Biochemist: The target is a MazF family toxin from a toxin-antitoxin system of Secundilactobacillus malefermentans, with the sequence MNEIVTVFIEYTEINGGKKRPALVYQRNEESLILLRITSHFENKSAKIKKQYYHIDKWEQANLAKESWIDVGSTETFPAHGLNLKVIGQLSLLDKVGLSKFIENFYHQ

The starting nanobody, numbered sequentially along its chain, is QVQLQESGGGLVQPGGSLRLSCAASGDTYRIMATGWYRQSPGKQRELVATIDRNGNTGHVYSVKGRFTISRENAKNAWYLQMNSLKPEDTGVYYCHADSFMSGESWGQGTQVTVSS

Here is the predicted structure of the unmutated complex.
């Protein structure tokens, strides 16, 4: 069973590293799909920009600044046993927009 | 939805090498993140390595430097090259894929045994 979740969290990467914001996009039985978030859009290549979804209602989601979701940079986390700090959630507008963006990106 | 099939397991001596392969079929365009897990008897499955569509990888510390994950998007396949194998690496290895709006998929597992 899987569930689209679309909440923003703060986490430390499995192999150690800095705390990072990410979107938990989907919860599966044993795994979570996380998508990376960035506020640094304009300096990316045109190819990379094609995988960035612009968050329309980012203030409503409790993000500090204009942000994009990188639908091509994914990470898998265990669905159980993690302490994830929830910091916000996508608006309904962006939940629908992101799902359409992912579908179009992955079908191409 | 997405079906996965592992191959390449077997019995090897300590210090030996194996290469595991995973082939995906079905709705493979939905595959986002992929990886390998392993399970020793009586333990929970543990993540070994991951690779995303862009080639970004992660490995747990116990295998870092010895195992290398790779992925061929055009073939819907990914691989785990295991070098310098230790008895502690013994277990059933599962390929795994996370797919948008389809959930996760697991292979049936392939046994890796490292023994003198």
């Amino acid at each position: 069973m899987n569930e689209i979740v679309t909440v923003f969290i703060e986490y430390t990467e499995i192999n150690g590293g800095k705390k990072r914001p990410a979107l938990v996009y989907q919860r599966n039985e044993e795994s979570l799909i996380l998508l990376r978030i960035t506020s640094h859009f304009e300096n990316k290549s045109a190819k990379i920009k094609k995988q960035y979804y612009h968050i329309d209602k980012w203030e409503q989601a409790n993000l500090a600044k204009e942000s994009w979701i990188d639908v091509g940079s994914t990470e898998t986390f265990p669905a159980h046993g993690l302490n994830l700090k929830v910091i916000g959630q996508l608006s309904l507008l962006d939940k629908v927009g992101l799902s359409k963006f992912i579908e179009n990106f992955y079908h191409q | 939805q997405v079906q996965l099939q592992e191959s390449g397991g077997g019995l090897v001596q300590p210090g030996g090498s194996l290469r595991l392969s995973c082939a995906a079929s079905g709705d493979t365009y939905r595959i986002m993140a992929t990886g390998w897990y392993r399970q020793s008897p009586g333990k929970q499955r543990e993540l070994v390595a991951t690779i995303d569509r862009n080639g970004n990888t992660g490995h747990v510390y116990s295998v870092k430097g010895r195992f290398t994950i790779s992925r061929e998007n055009a073939k819907n396949a990914w691989y785990l090259q295991m070098n310098s194998l230790k008895p502690e690496d013994t277990g059933v290895y599962y390929c795994h894929a996370d797919s948008f709006m389809s959930g996760e998929s697991w292979g049936q597992g392939t046994q890796v045994t490292v023994s003198s």

Structural biologist: All the structures and outcomes we discuss are computed predictions, not laboratory measurements.

Biochemist: What happens with R to Y at position 53 in CDR2 and F to Y at position 100 in CDR3?

Structural biologist: Predicted affinity decreases relative to the starting design, which remains the current lead. Y53 keeps arginine's contact with target Y106 and adds F105. Y100 reaches target Y25 and hydrogen-bonds to target S99, but leaves Y106. Its hydroxyl may suit this largely hydrophobic patch poorly, though either mutation could be responsible.

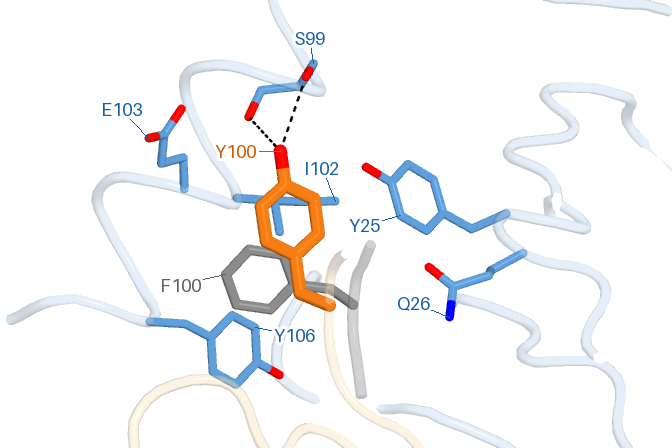
F to Y at position 100 near target Y25, S99 and Y106, with the old side chain gray, the new one orange and target residues blue. Only one of the repeated predictions is pictured each time, with dashes for its possible hydrogen bonds; a bond that most other predictions lack is treated as absent in the text.

Biochemist: How about R to T at position 30 in CDR1, with G to F at position 103 in CDR3?

Structural biologist: Predicted affinity decreases sharply, and the complex cannot be placed reliably. Threonine cannot make R30's salt bridge to target E103. The binder's G103 only grazes target N2, Q26 and N28, and a ring might crowd that spot or restrict the loop.

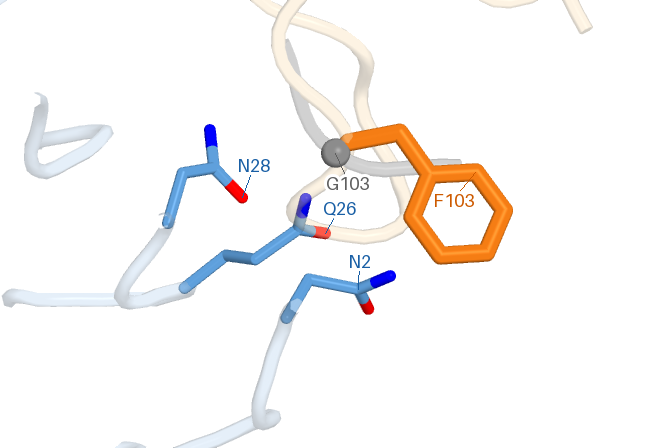
G to F at position 103, overlaid on the earlier pose near target N2, Q26 and N28.

Biochemist: Take N to R at position 54, G to Y at position 58 and D to F at position 98.

Structural biologist: Predicted affinity increases, making this candidate the current lead. In CDR2, position 54 switches its hydrogen bond from the target's G72 backbone to S73, and Y58 lies against target F77 and P78, where glycine made no lasting contact. F98 trades hydrogen bonds to target N28, S31 and T76 for packing against Y25 and Q26, keeping I33. The binder shifts, bringing framework Y37 and R45 to target E30. Credit cannot yet be divided.

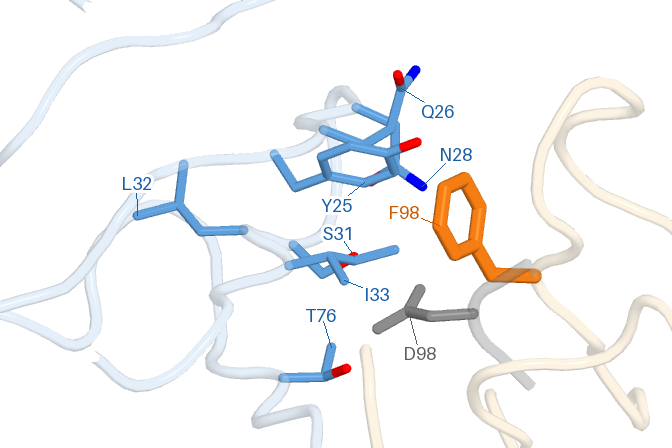
D to F at position 98, with target Y25, Q26, N28, S31 and I33.

Biochemist: From there, what about Y to F at position 29, R to K at position 54 and Y to H at position 58?

Structural biologist: There is a large decrease in predicted affinity. In CDR1, residue 29 moves from target H107 to Y106. K54 loses the hydrogen bond to target S73, and H58 holds P78 but not F77, perhaps because its ring is smaller and more polar. The framework also lets go of target E30.

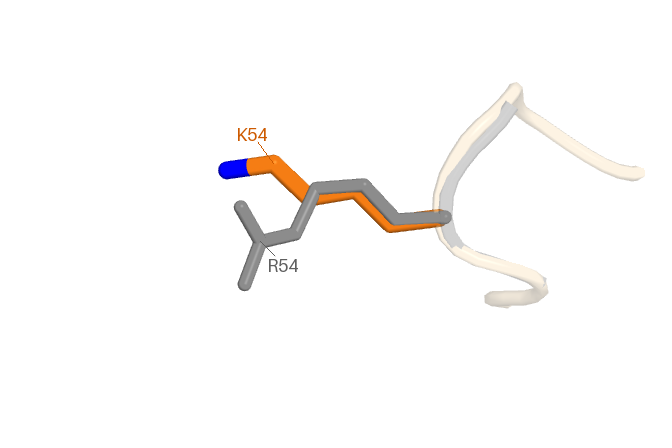
R to K at position 54, with the old binder overlaid on the new pose and no target residue close enough to draw.

Biochemist: And A to L at position 33 in CDR1, with D to Q at position 52 in CDR2?

Structural biologist: Predicted affinity decreases steeply. L33 presses against target T74, E75 and T76, where alanine made only light contact, and Q52 preserves aspartate's hydrogen bond to the T74 backbone. However, binder Y29, M32 and R53 each lose a contact, so the extra bulk may displace neighbors.

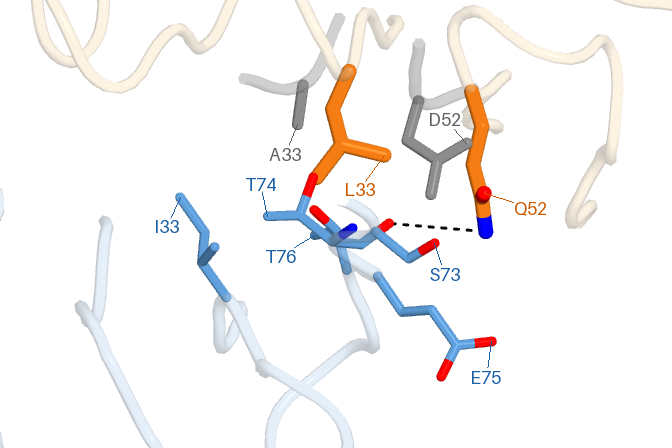
A to L at position 33 and D to Q at position 52, beside target T74, E75 and T76.

Biochemist: What follows from T to Y at position 50 in CDR2 and F to G at position 98?

Structural biologist: Predicted affinity decreases greatly, with no dependable binding arrangement. T50 sits against target T76, where tyrosine may not fit, and glycine removes the ring that met target Y25, Q26 and I33.

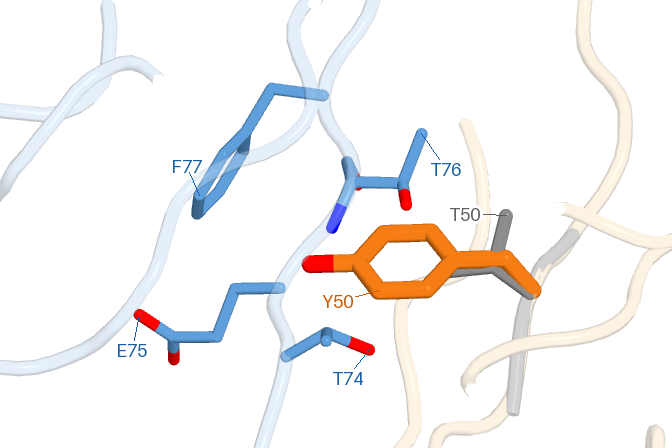
T to Y at position 50, overlaid on the earlier pose near target T74 through F77.

Biochemist: Consider Y to I at position 29, T to I at position 50 and Y to L at position 58.

Structural biologist: Predicted affinity decreases. I29 adds target Y106 to its H107 contact, and I50 still meets T76. L58 keeps target P78 but exchanges F77 for S31 and T76. The binder shifts, and its Y37 leaves target E30 and S31. Hydrophobic side chains alone apparently do not preserve the fit.

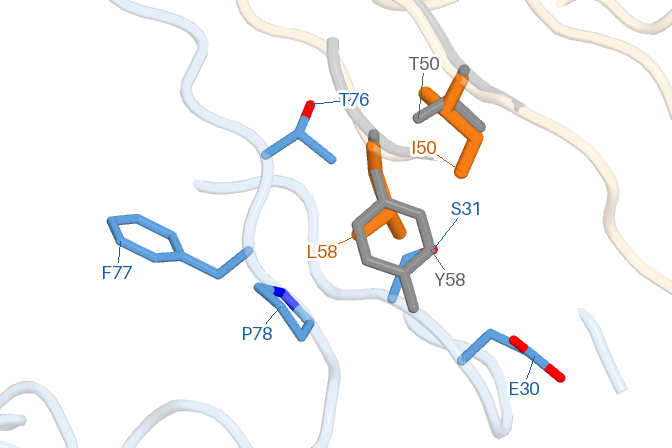
Y to L at position 58 and T to I at position 50 near target T76, F77 and P78, with the old binder overlaid on the new pose.

Biochemist: What does Y to T at position 58 do alone?

Structural biologist: It decreases predicted affinity substantially. Threonine touches target I14 instead of F77 and P78, and the binder's L47 and Y37 lose contacts too. This isolates position 58, and suggests that tyrosine's broad ring both covers the hydrophobic patch and steadies the framework against the target.

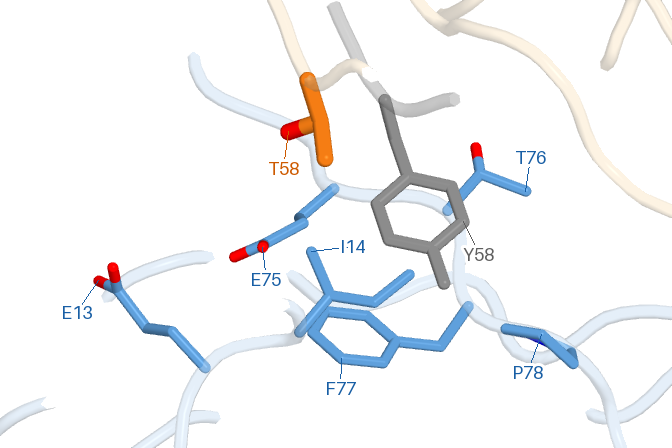
Y to T at position 58, with target I14, F77 and P78.

Biochemist: And S to V at position 99, in CDR3?

Structural biologist: Predicted affinity decreases by a wide margin. The serine has no persistent target contact, valine just brushes target Q26, and the neighboring binder F100 loses target Y106. These contacts hardly explain so large an effect; a branched side chain may distort the loop.

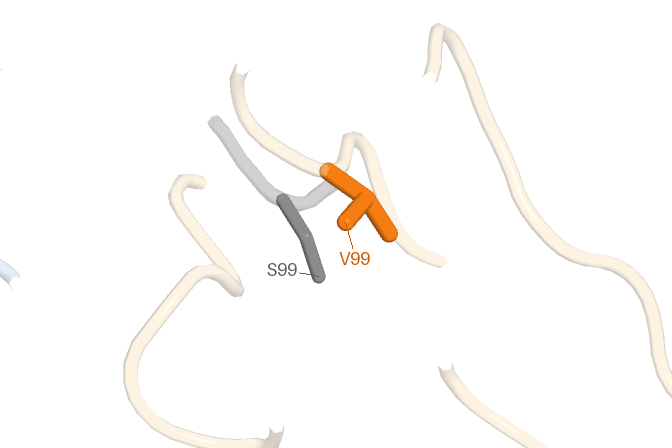
S to V at position 99, with no target residue close enough to draw.

Biochemist: Suppose we have T to D at position 50 and F to K at position 100.

Structural biologist: The decrease in predicted affinity is severe, and the binder's placement becomes uncertain. T50 was against target T76, and F100 against I102, E103 and Y106. Burying a charge at either site is probably costly, even with E103 as a possible partner for lysine.

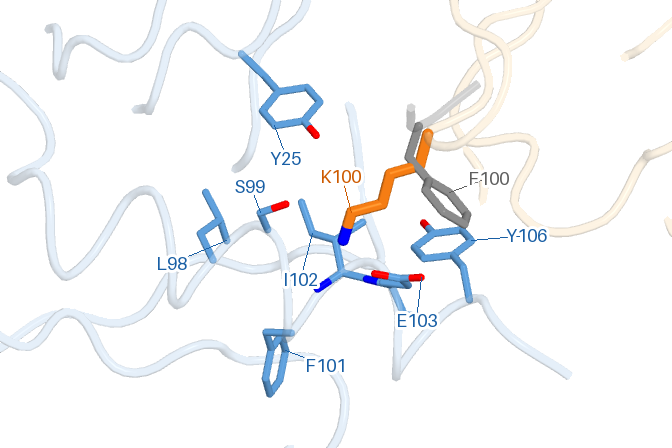
F to K at position 100, overlaid on the earlier pose near target Y25, I102, E103 and Y106.

Biochemist: How do R to M at position 53, Y to M at position 58 and E to T at position 104 fare?

Structural biologist: Predicted affinity decreases heavily, and no trustworthy complex emerges. The original residues touched target Y106, the F77 and P78 patch, and N2 and N28, respectively. Methionine lacks tyrosine's flat face, and threonine may be too short for the hydrogen bonds E104 made from CDR3.

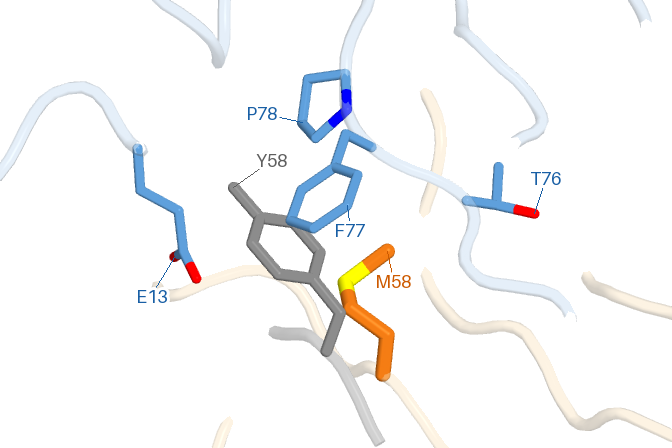
Y to M at position 58, with target T76, F77 and P78.

Biochemist: What about Y to F at position 29 and R to K at position 54, leaving Y58 in place?

Structural biologist: Predicted affinity again decreases sharply, this time without a reliable docking position. Y29 had touched target H107, and R54 had hydrogen-bonded to target S73. Both mutations look conservative, yet the pair is harmful even with Y58 intact. Their effects cannot be separated.

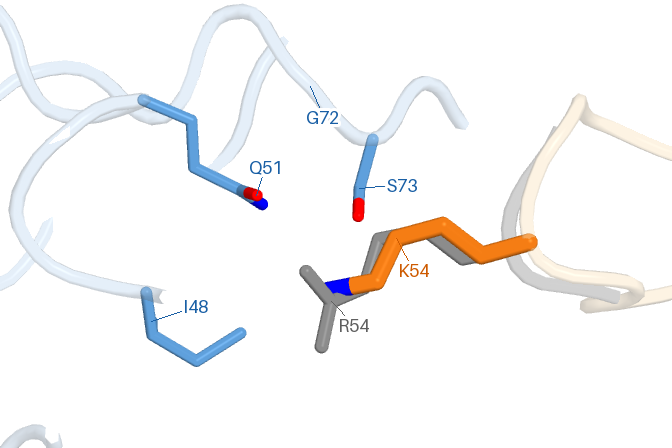
R to K at position 54, with target Q51, G72 and S73.

Biochemist: And just T to V at position 50?

Structural biologist: A large decrease in predicted affinity follows, and the binding geometry is unresolved. Valine is nearly the shape of the threonine resting against target T76, so the missing hydroxyl is the likely cause. Isoleucine did retain that contact earlier, but alongside other mutations and in a shifted complex.

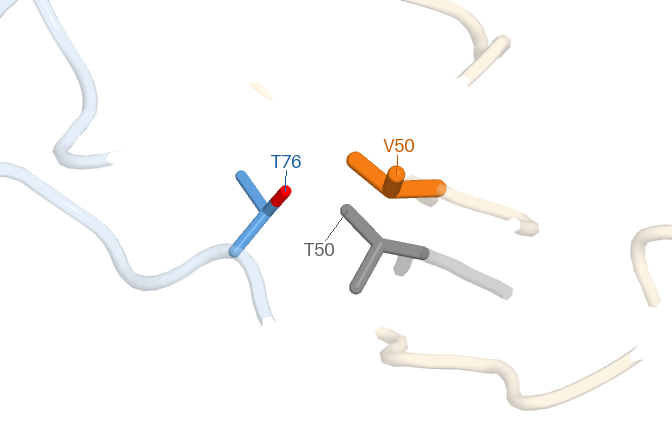
T to V at position 50, beside target T76.

Biochemist: What comes of A to N at position 33 with R to L at position 54?

Structural biologist: Predicted affinity is essentially unchanged, so the current lead stays. N33 goes beyond alanine's light touch, meeting target T74 and E75 and hydrogen-bonding to T76. L54 gives up the bond to target S73. A gain may offset a loss, but arginine is evidently not indispensable here.

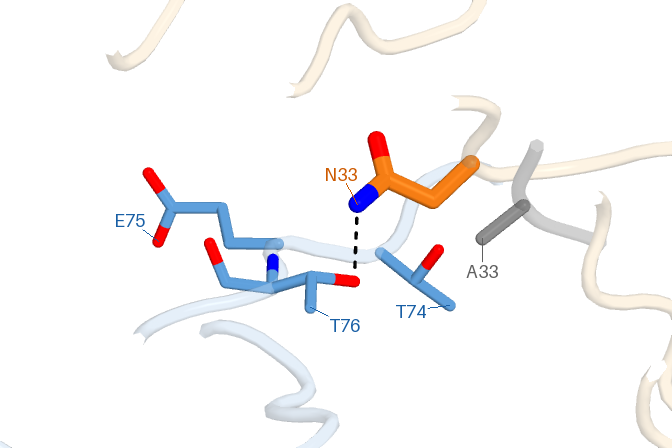
A to N at position 33, with target T74, E75 and T76.

Biochemist: How does R to P at position 53 behave?

Structural biologist: Predicted affinity decreases markedly. Proline contacts target S73 instead of Y106, while binder D52 loses its bond to the target's T74 backbone and Y37 leaves target E30. Proline's rigid backbone may reshape CDR2 in a way that new contacts at binder M32 and A33 cannot offset.

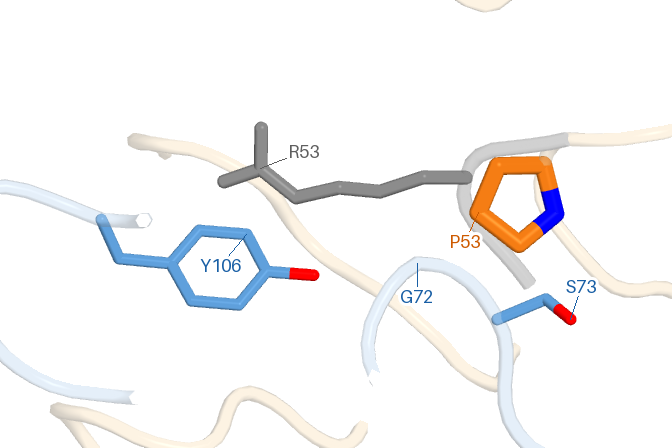
R to P at position 53, with target G72, S73 and Y106.

Biochemist: What if we go back, with F to D at position 98?

Structural biologist: Predicted affinity holds about level, and the current lead keeps F98. Aspartate gives up packing against target Y25 and Q26 but recovers hydrogen bonds to N28, S31 and T76, as the binder shifts. Either chemistry seems workable, which suggests the earlier triple mutation owed more to positions 54 and 58.

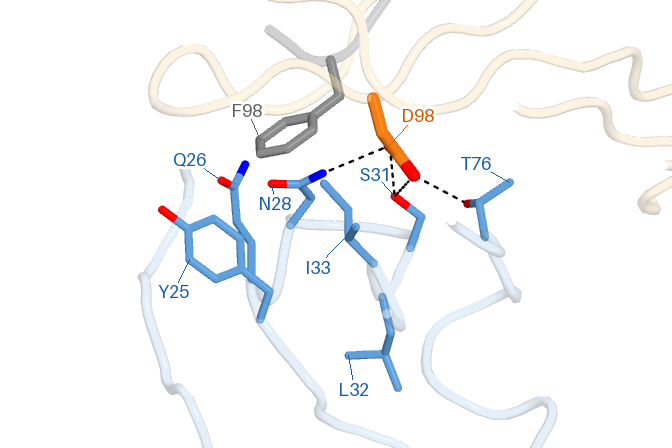
F to D at position 98, with target Y25, N28, S31, I33 and T76.

Biochemist: Take R to H at position 30 and A to T at position 33.

Structural biologist: Predicted affinity increases, and both mutations enter the current lead. R30 no longer had a steady partner, whereas H30 rests against target Y106 and hydrogen-bonds to its backbone. T33 turns alanine's glancing contact into hydrogen bonds with the backbone and side chain of target T74, although binder D52 loses its own bond there. Compact polar groups seem to suit these sites, but neither mutation is isolated.

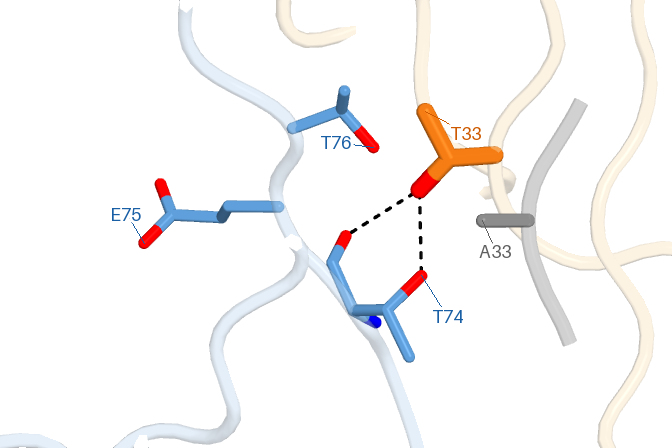
A to T at position 33, beside target T74, E75 and T76.

Biochemist: On that background, what about T to G at position 50, D to I at position 52 and Y to L at position 58?

Structural biologist: Predicted affinity decreases drastically, leaving no credible model of the complex. Glycine removes a threonine that now hydrogen-bonds to the target's T76 backbone, and leucine replaces the ring over F77 and P78. D52 only skimmed target T74, but isoleucine offers no polar group there.

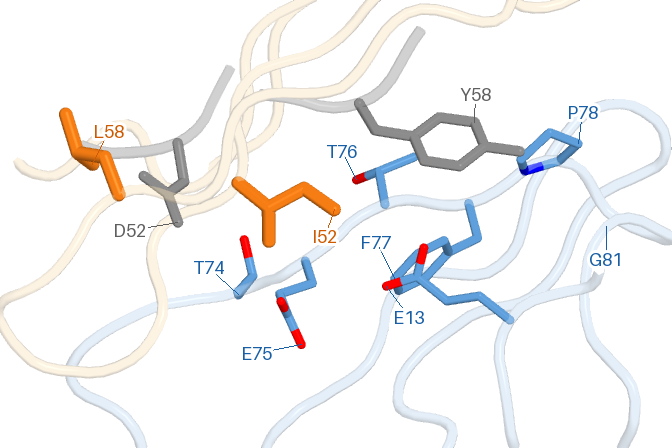
Y to L at position 58 and D to I at position 52, overlaid on the earlier pose near target T74 through P78.

Biochemist: And D to N at position 52?

Structural biologist: This increases predicted affinity and becomes the current lead. Where aspartate was scarcely in contact, N52 hydrogen-bonds to the backbone of target T74, and binder R54 settles against target S73. Asparagine is similar in size but neutral and able to donate hydrogen bonds, which may suit a strand carrying acidic E75.

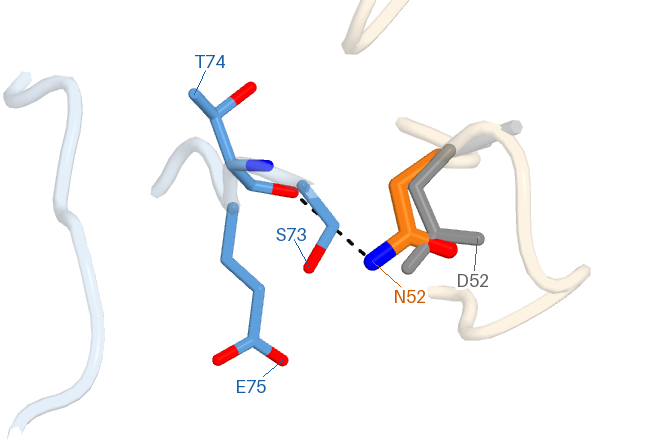
D to N at position 52, with target S73, T74 and E75.

Biochemist: Which design is best overall?

Structural biologist: That candidate, carrying H30, T33, N52, R54, Y58 and F98. Its predicted affinity is far above the starting design's, and its interface is modelled with confidence. Its sequence is QVQLQESGGGLVQPGGSLRLSCAASGDTYHIMTTGWYRQSPGKQRELVATINRRGNTYHVYSVKGRFTISRENAKNAWYLQMNSLKPEDTGVYYCHAFSFMSGESWGQGTQVTVSS

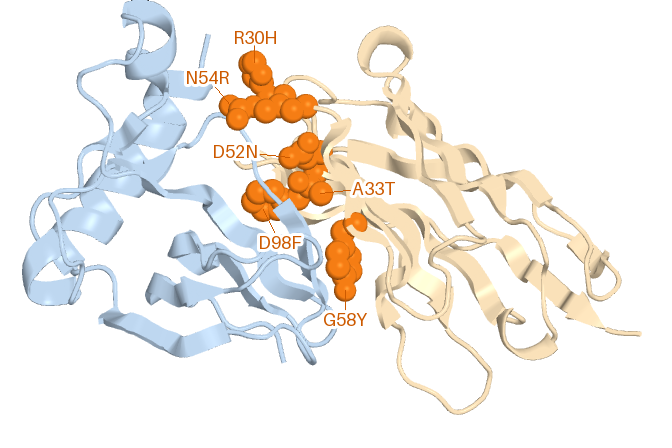
The final complex, with the target pale blue, the binder pale orange and side chains that differ from the start as orange spheres.

Biochemist: So what does this target want from a binder?

Structural biologist: The predictions favor small, neutral hydrogen-bonding side chains along target T74 to T76, namely binder T33, T50 and N52. Nearby, R54 reaches target S73 and forms a salt bridge with D70.

They also favor aromatic rings on either side. Binder Y58 covers target I14, F77 and P78, supported by L47. Binder F100 meets target Y25, L35, I102 and Y106, with H30, M32 and M101 also gathered around Y106. Position 98 accepts phenylalanine or aspartate. At the polar edge, binder Y37 and R45 engage target E30, and E104 hydrogen-bonds to target Q26 and N28.

The clearest things to avoid, each seen as a single mutation, are valine at binder positions 50 or 99, proline at 53 and threonine at 58. Other replacements of T50, Y58 or F100, and bulky residues at 33 or 103, also look unfavorable, though that evidence comes only from combined mutations.